Nanobody design against ribosome-binding factor A

The target is ribosome-binding factor A: MAQHYRVGRLEQEIEREVNDILLKRVRDPRVAGVTITGVTVTGDLQQATIYYSILSDKASDGEKTAAGLAKATGLIRSELGSRLSIYKTPELTFERDNSVQYGSRIDELINNLKRQD

The starting nanobody, numbered sequentially along its chain: QVQLQESGGGLVQAGGSLRLSCAASGSLSSNNFMGWYRQAPGKQREFVAISSSTNPYYAGSVKGRFTISRDNAKNTVYLQMNSLEPEDTAVYYCNVYVRRTHYWGQGTQVTVSA

Modelled complex:
């Protein structure tokens, strides 16, 4: 119970700080449209999965953003380390979250099926 | 953990306009997505518009007619609906997406008469 509470607080801090880092410190235009939608941290506090979304249906935008985040991961982790009050900054992995666009994705699939009838 | 209150629905003639509002309470930041979905009788809930810290995104059927806007100081999102058509008749639901969870309002009825 205490470990889950501490993990949950760290997840919220990482979410807030990574959003700010992406806005203010990362100059790569490929990540300009990224919004962090959630963070999960392992119980040992060593690994963090950072979920992000972009509001684009283009596959090329998804690929560009993934590449941009991969390149920026070291900078983001370094900046995050300077902002967190923990001994060791977790390793960061970025994962795209498509749930924000769930409704628009479903509408697109339905429209495609109707056209193929 | 997040409570949503929609307002602004009603009956309007085709070609008319309505403005929907949704106030959110609870733990929410300016980076969280806020938006609108709708559900017509007998149909699945469908996406209408969404706003975040970036450019808004619209369903193709409403693009150019509807405008989403947001007042972060009030945690309030608006949907300006212009050039309404009978096909826009639905219950409109406010939605926020916080920590990978969708929260829904109770809905507000929009009815567009021919």
């Amino acid at each position: 119970m205490a470990q889950h509470y501490r993990v949950g607080r760290l997840e919220q801090e990482i979410e807030r700080e990574v959003n700010d880092i992406l806005l203010k410190r990362v100059r790569d235009p490929r990540v300009a449209g990224v919004t962090i939608t959630g963070v999960t941290v392992t119980g040992d506090l060593q690994q963090a999965t950072i979920y992000y979304s972009i509001l684009s249906d283009k596959a090329s935008d998804g690929e560009k953003t993934a590449a941009g985040l991969a390149k920026a991961t070291g900078l983001i982790r370094s900046e995050l380390g300077s902002r967190l009050s923990i001994y060791k900054t977790p390793e960061l992995t970025f994962e795209r979250d498509n749930s924000v666009q769930y409704g628009s994705r479903i509408d697109e699939l339905i429209n495609n099926l109707k056209r193929q009838d | 953990q997040v409570q949503l209150q929609e307002s602004g629905g009603g009956l309007v003639q085709a070609g008319g306009s309505l403005r929907l509002s949704c106030a959110a309470s609870g733990s929410l930041s300016s980076n969280n997505f806020m938006g609108w979905y709708r559900q017509a009788p007998g149909k699945q809930r469908e996406f209408v518009a969404i706003s975040s810290s970036t450019n808004p995104y619209y369903a193709g059927s409403v693009k150019g007619r509807f405008t989403i806007s947001r007042d972060n100081a009030k945690n309030t999102v608006y949907l300006q609906m212009n050039s309404l058509e009978p096909e826009d008749t639905a219950v409109y639901y406010c939605n926020v997406y916080v920590r990978r969870t969708h929260y829904w309002g109770q809905g507000t009825q929009v009815t567009v008469s021919a």

All structures and binding outcomes here are computed predictions, not measurements.

Trial 1. The first changes are Thr54→Phe/Tyr97→Lys. In CDR2, Thr54 rests against target Gly33; in CDR3, Tyr97 lies across target Thr37, Asp97, Ser99 and Val100 and hydrogen-bonds to the aspartate. The variant scores far below the starting design, which remains the current lead. No reliable pose emerges. Lysine could pair with the aspartate but probably cannot replace the ring's broad surface, and the bulkier Phe54 may also hurt.

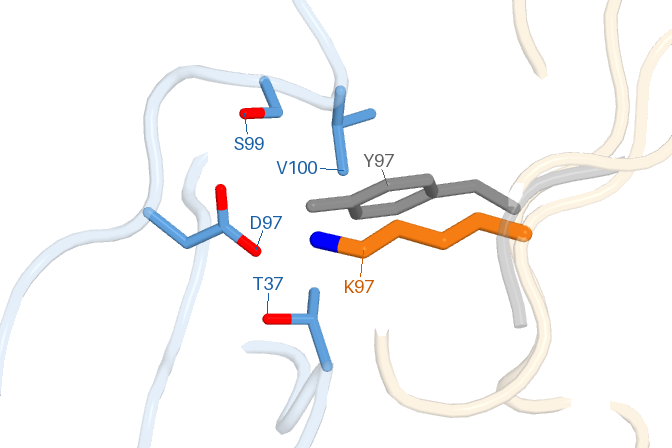
Tyr97→Lys laid onto the earlier pose near target Thr37, Asp97, Ser99 and Val100, with the old side chain gray, the new one orange and target residues blue. Each close-up shows one of several predicted models, with close polar atoms joined by dashes; some don't hold up in repeat predictions, and the text doesn't count them.

Trial 2. Asn31→Ser/Phe33→Leu alters CDR1, where Asn31 touches target Asn19 and Phe33 covers target Thr35, Thr37, Ser53, Leu55 and Val100. Predicted affinity is essentially unchanged, and the current lead stays. Ser31 only grazes the target, while Leu33 keeps Thr35 and Val100. The binder's Tyr37 gains a hydrogen bond to the target Val100 backbone, and its Thr54 leaves Gly33. The aromatic ring at 33 appears dispensable.

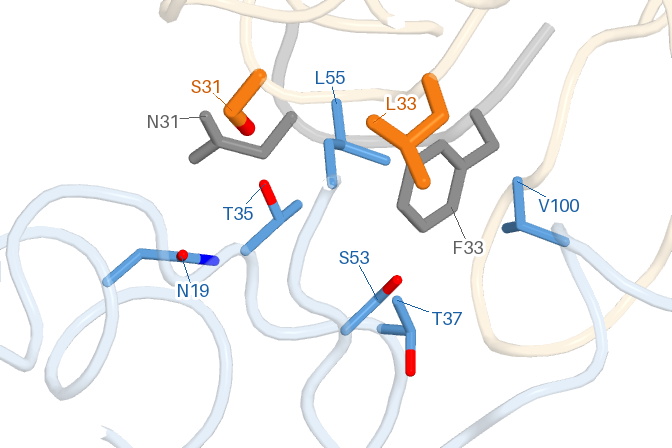
Phe33→Leu and Asn31→Ser with target Asn19, Thr35, Thr37, Ser53, Leu55 and Val100.

Trial 3. Next comes Asn31→Ser/Asn55→Gln/Pro56→Ala. Asn31 sits against target Asn19; in CDR2, Asn55 just brushes target Leu55 and Pro56 makes no lasting contact. Predicted affinity rises, and this becomes the current lead. Ser31 now hydrogen-bonds to the target Ile36 backbone, Gln55 to the target Leu55 backbone, and the binder's Ser29 to target Glu15. These bonds plausibly outweigh the packing lost by binder Thr54 and Tyr57. Glutamine's extra reach may matter, though no single change can take the credit.

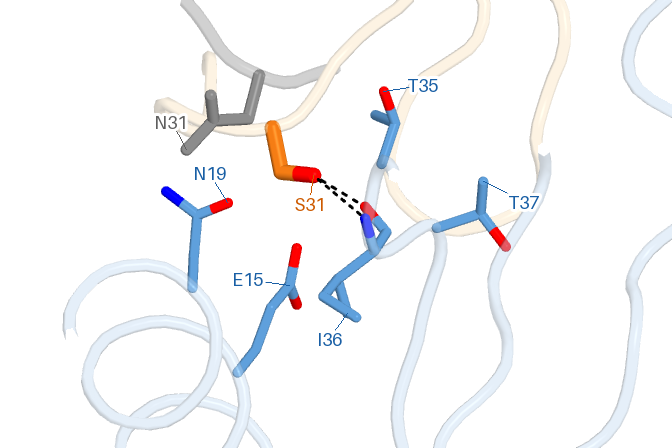
Asn31→Ser with target Glu15, Asn19, Thr35, Ile36 and Thr37.

Trial 4. Ile50→Tyr/Ala56→Ser changes two CDR2 residues: Ile50 nestles against target Leu55 and Val100, and Ala56 skims that leucine. The pair scores far below the current lead and is dropped. The binder has no dependable placement. A large ring with a polar tip may fit poorly against these aliphatic side chains, although the serine is not tested separately.

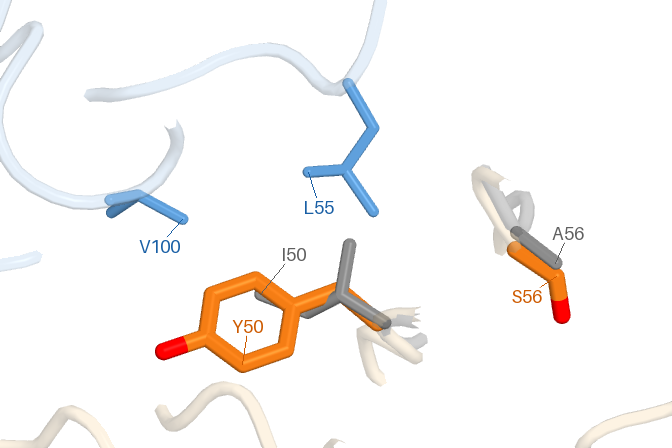
Ile50→Tyr and Ala56→Ser beside target Leu55 and Val100.

Trial 5. In Ser30→Thr/Arg100→Lys, CDR1's Ser30 hardly reaches target Asn19, whereas CDR3's Arg100 pairs backbone to backbone with target Thr37 and leans on Gly38 and Tyr51. Predicted affinity falls, so neither change is kept. Thr30 makes no stable contact, Lys100 retains only Tyr51, and the pose moves, costing Gln55 its packing on target Leu55. Positive charge alone seems insufficient at 100; arginine's flat guanidinium may help seat the loop.

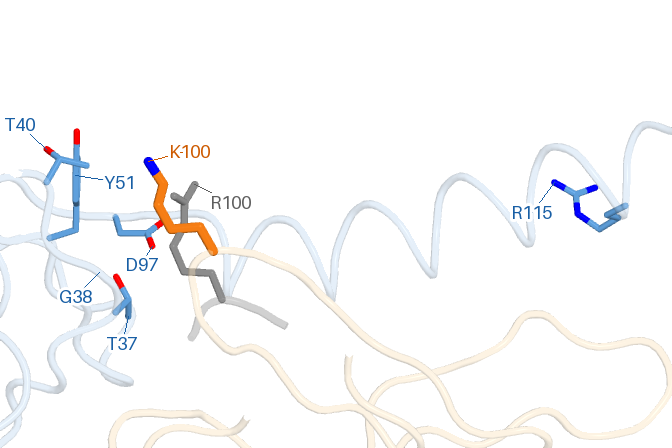
Arg100→Lys with target Thr37, Gly38 and Tyr51.

Trial 6. Ser29→Leu/Arg99→Tyr replaces a CDR1 serine hydrogen-bonded to target Glu15 and a CDR3 arginine in light contact with target Glu15 and Thr37. The result scores below the current lead and is set aside. Leu29 meets Glu15 and Arg16 on the target helix, and Tyr99 hydrogen-bonds to Gln12. The binder shifts, however: Ser31 trades target Ile36 for Asn19, Gln55 loses its packing, and Tyr57 loses its bond to target Asp57. The new helix contacts apparently cost more than they return.

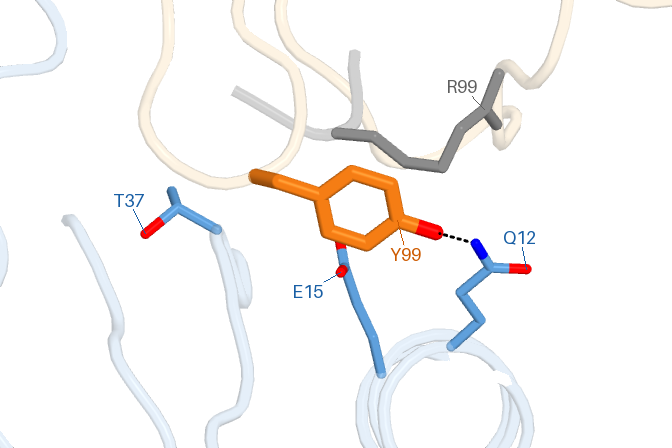
Arg99→Tyr near target Gln12, Glu15 and Thr37.

Trial 7. With Thr54→His/Arg100→Trp, the outgoing threonine only grazes target Ala32 and Gly33, while the arginine holds target Thr37, Gly38 and Tyr51. Predicted affinity falls sharply, and the current lead stands. The complex cannot be modelled convincingly. Tryptophan may be too bulky where CDR3 meets the target strand, though His54 could share the blame.

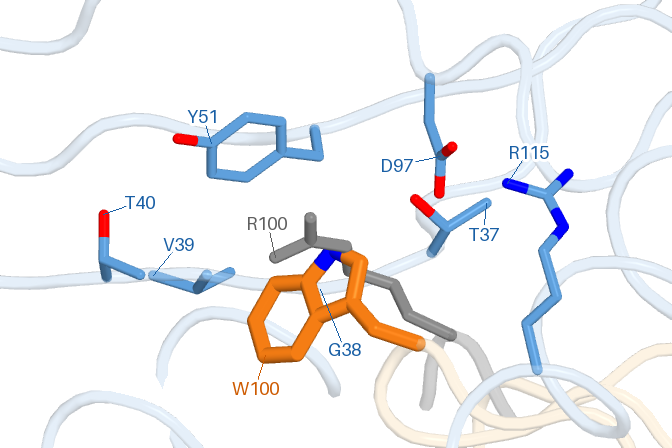
Arg100→Trp among target Thr37, Gly38, Val39 and Tyr51.

Trial 8. Ser29→Ala/Ser30→Lys swaps neighboring serines, the first bonded to target Glu15 and the second just touching target Asn19. This variant scores below the current lead and goes no further. Neither new residue holds a contact. Ser31 loses its bond to the target Ile36 backbone, which binder Asn32 takes up, and binder Tyr37 bonds to the target Gln101 backbone. CDR1 seems to rearrange, but the contacts do not clearly explain the loss.

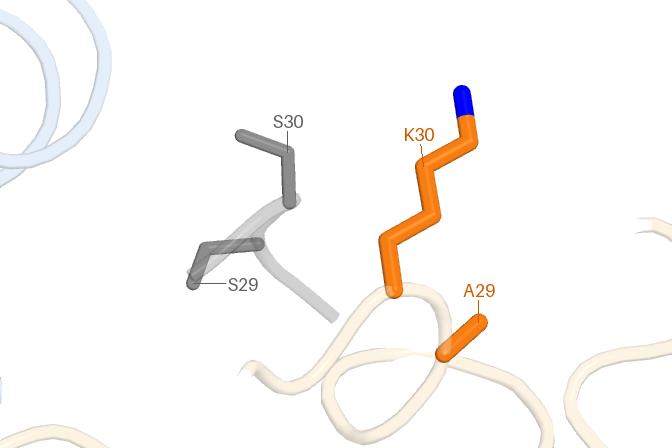
Ser29→Ala and Ser30→Lys, with the old binder laid onto the new pose and no target residue near enough to draw.

Trial 9. Ser51→Asn/Arg99→Ala involves two lightly engaged residues, CDR2's Ser51 near target Leu55 and Arg99 near target Glu15 and Thr37. Predicted affinity falls steeply; both changes are discarded. No credible pose is found, which such faint contacts do not explain. Perhaps the arginine's charge matters near the glutamate, or asparagine disturbs CDR2.

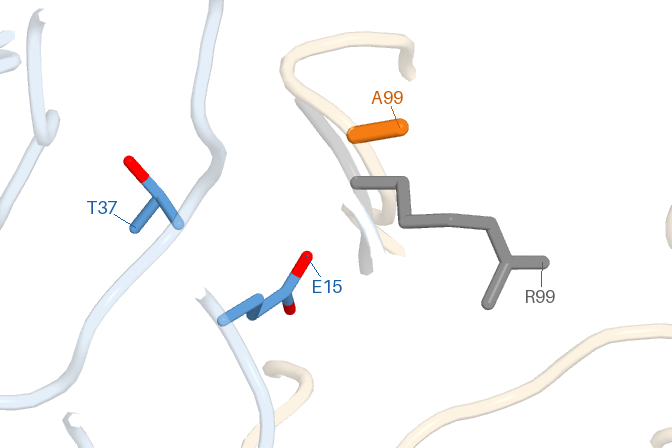
Arg99→Ala near target Glu15 and Thr37.

Trial 10. The changes are Phe33→Leu/Tyr57→Asn. Phe33 spans target Thr35, Thr37, Ser53, Leu55 and Val100, and CDR2's Tyr57 hydrogen-bonds to target Asp57. The variant scores above the current lead and replaces it. Leu33 keeps Thr35 and Val100, Asn57 bonds to the target Leu55 backbone, and Gln55 now also touches target Gly33. Smaller side chains may let CDR2 settle against the target loop. Leu33 was part of a neutral pair in trial 2, which hints at Asn57 without isolating it.

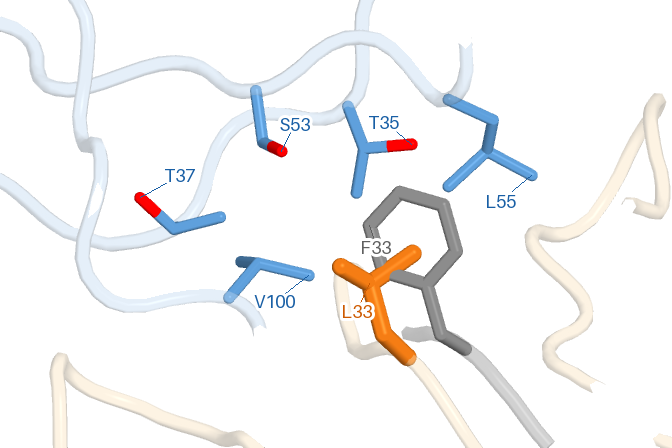
Phe33→Leu with target Thr35, Thr37, Ser53, Leu55 and Val100.

Trial 11. Leu33→Arg/Ser52→Thr alters the leucine resting on target Thr35 and Val100 and a CDR2 serine that brushes target Thr35 and Leu55. Predicted affinity falls a long way, leaving the current lead in place. There is no trustworthy pose. Burying a charge on a patch that accepts phenylalanine or leucine is the likelier problem, though threonine's extra methyl may add crowding.

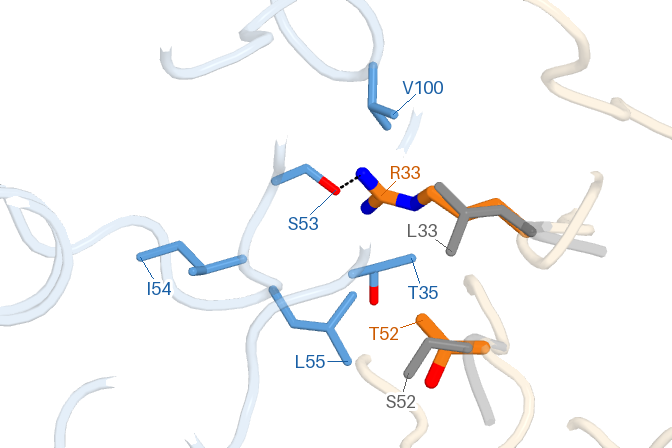
Leu33→Arg and Ser52→Thr with target Thr35, Ser53, Leu55 and Val100.

Trial 12. For Ile50→Trp/Arg100→Ile, the starting contacts are Ile50 on target Leu55, and Arg100 on target Tyr51 with its backbone bond to Thr37. The design scores far below the current lead and is abandoned. Its position on the target is uncertain. Either change could be responsible: tryptophan may overfill the space at 50, and branched isoleucine offers neither arginine's reach nor its flat end.

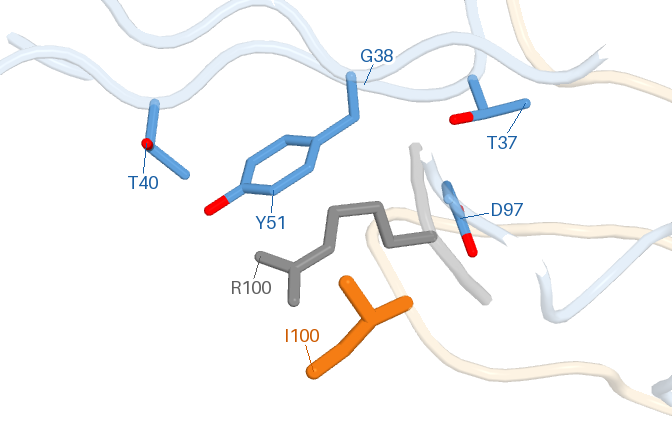
Arg100→Ile with target Thr37, Gly38 and Tyr51.

Trial 13. Asn95→His/Tyr97→Arg lies wholly in CDR3. Asn95 has no persistent target contact, while Tyr97 covers target Thr37, Asp97, Ser99 and Val100. Again predicted affinity falls heavily, and the current lead is retained. No convincing complex forms. As in trial 1, a cation opposite the target aspartate seems a poor substitute for tyrosine's ring and hydroxyl, though both tests include a second change.

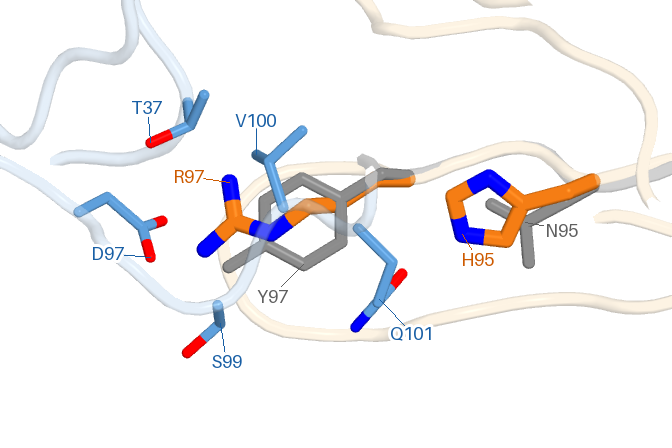
Tyr97→Arg and Asn95→His laid onto the earlier pose near target Thr37, Asp97, Ser99 and Val100.

Trial 14. Ser31→Asp/Arg100→His changes two residues bonded to the target backbone. Ser31 bonds to Ile36 and touches Asn19; Arg100 bonds to Thr37 and touches Tyr51. The variant scores below the current lead and is not kept. His100 preserves the backbone pairing and contacts Gly38 and Tyr51, but Asp31 only rests on Thr35, and Ser29 lets go of target Glu15. The damage therefore looks greater in CDR1, where aspartate cannot donate a hydrogen bond as serine does.

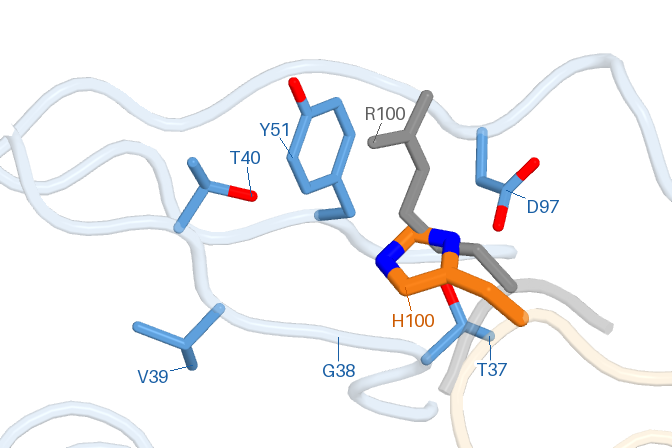
Arg100→His with target Thr37, Gly38, Val39 and Tyr51.

Trial 15. In Ser29→Gly/Val98→Gln, the serine hydrogen-bonds to target Glu15 and the CDR3 valine scarcely touches target Thr37. Predicted affinity rises markedly, making this the current lead. Both new residues make only glancing contact. The gains are elsewhere: Leu33 reaches target Leu55, and Arg99 settles against target Gln12 and Glu15. Removing the serine may free the glutamate for the arginine, or Gln98 may reshape CDR3; the trial cannot separate them.

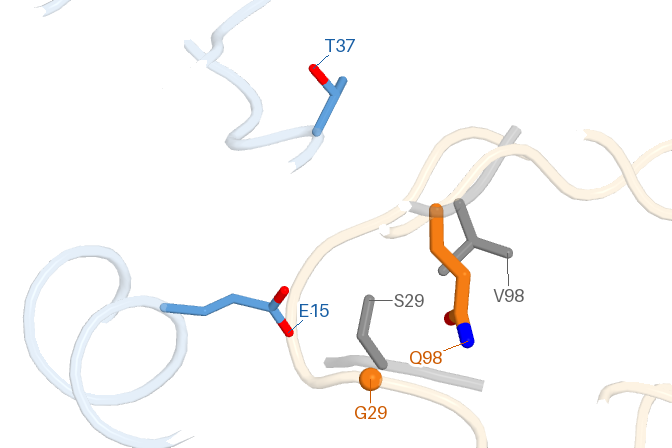
Ser29→Gly and Val98→Gln near target Glu15 and Thr37.

Trial 16. Asn32→Asp/Gln55→Leu follows. CDR1's Asn32 skims target Thr35 and Ile36, while Gln55 contacts target Gly33 and Leu55 and bonds to the latter's backbone. The pair scores far below the current lead and is rejected. The binder's new leucine keeps the packing but loses the bond, and Asp32 puts a negative charge near target Glu15. Ser31 releases Ile36, and Arg99 no longer lies against Glu15. Repulsion and lost hydrogen bonds probably compound each other.

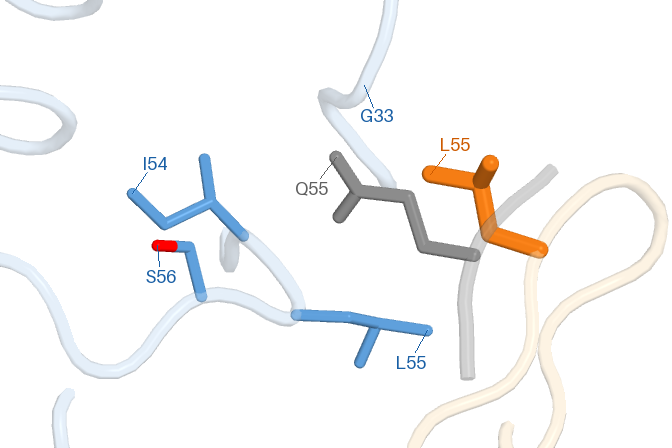
Gln55→Leu with target Gly33, Ile54, Leu55 and Ser56.

Trial 17. Ser31→Phe/Ile50→Phe/Ala56→Met enlarges three side chains. Ser31 bonds to the target Ile36 backbone, Ile50 touches target Leu55, and Ala56 grazes it. Predicted affinity falls, so the current lead holds. Phe31 lies on target Asn19, Phe50 reaches target Leu55 and Val100, and Met56 adds little. In the shifted pose, Asn57 gains packing on target Leu55 while Arg99 loses it on Glu15. A ring can evidently fit at 50, but the added bulk seems not to repay the lost serine bond.

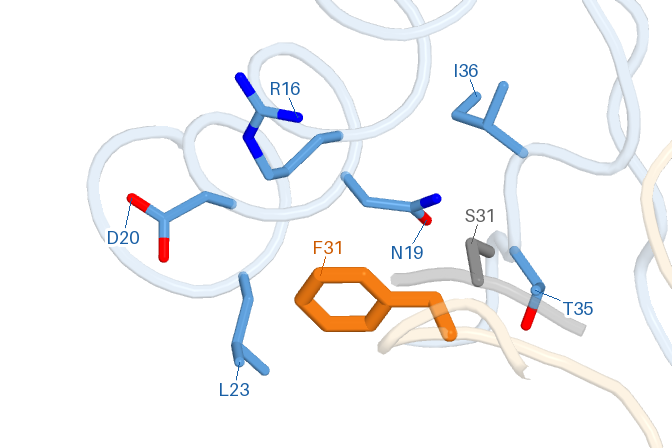
Ser31→Phe with target Arg16, Asn19, Thr35 and Ile36.

Trial 18. With Gly29→Glu/Arg99→Ser, the glycine lies just within reach of target Glu15. The arginine forms a salt bridge with that glutamate, touches Gln12 and pairs backbone to backbone with Thr37. The variant scores below the current lead and is not adopted. Ser99 keeps the backbone pairing and hydrogen-bonds to Glu15, but Glu29 brings a like charge close. Exchanging attraction for repulsion is the probable cause.

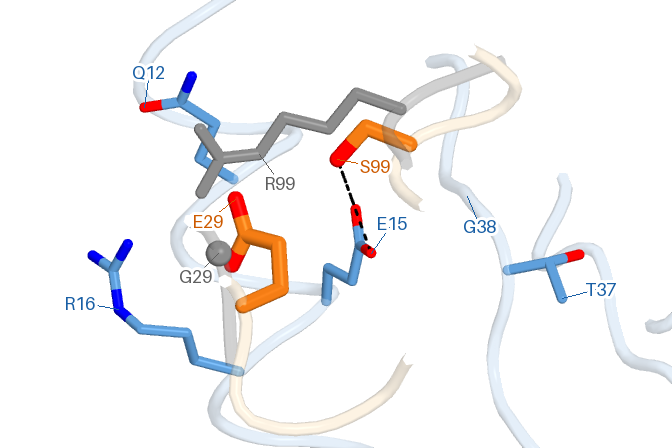
Arg99→Ser and Gly29→Glu with target Gln12, Glu15, Arg16 and Thr37.

The best design is that of trial 15, carrying Ser29→Gly/Asn31→Ser/Phe33→Leu/Asn55→Gln/Pro56→Ala/Tyr57→Asn/Val98→Gln. It scores far above the start, with a confidently modelled interface: QVQLQESGGGLVQAGGSLRLSCAASGSLGSSNLMGWYRQAPGKQREFVAISSSTQANYAGSVKGRFTISRDNAKNTVYLQMNSLEPEDTAVYYCNVYQRRTHYWGQGTQVTVSA

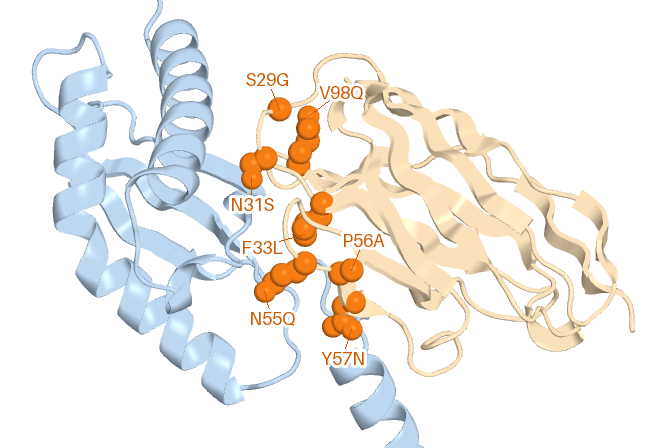
The final complex, with the target pale blue, the binder pale orange and side chains that differ from the start as orange spheres.

The predictions favor a binder that hydrogen-bonds to this target's backbone. Small, polar Ser31 engages target Ile36, the main chain of Arg99 and Arg100 pairs with target Thr37, and the amides of Gln55 and Asn57 hold the target loop at Leu55. Beside these bonds, target Thr35, Leu55 and Val100 suit medium-sized hydrophobic residues such as Leu33 and Ile50, while framework Phe47 rests on target Tyr102 and Gly103.

In CDR3, the predictions favor tyrosine at 97 to cover target Val100 and bond to Asp97, arginine at 99 to pair with target Glu15, and arginine at 100 against target Tyr51. Position 29 fares best as glycine, alongside Gln98. They disfavor acids at binder positions 29, 31 and 32, positive charges at 33 and 97, large rings at 31 and 50, and replacing Gln55 with a nonpolar residue. Because every trial combines changes, each of these preferences remains an inference.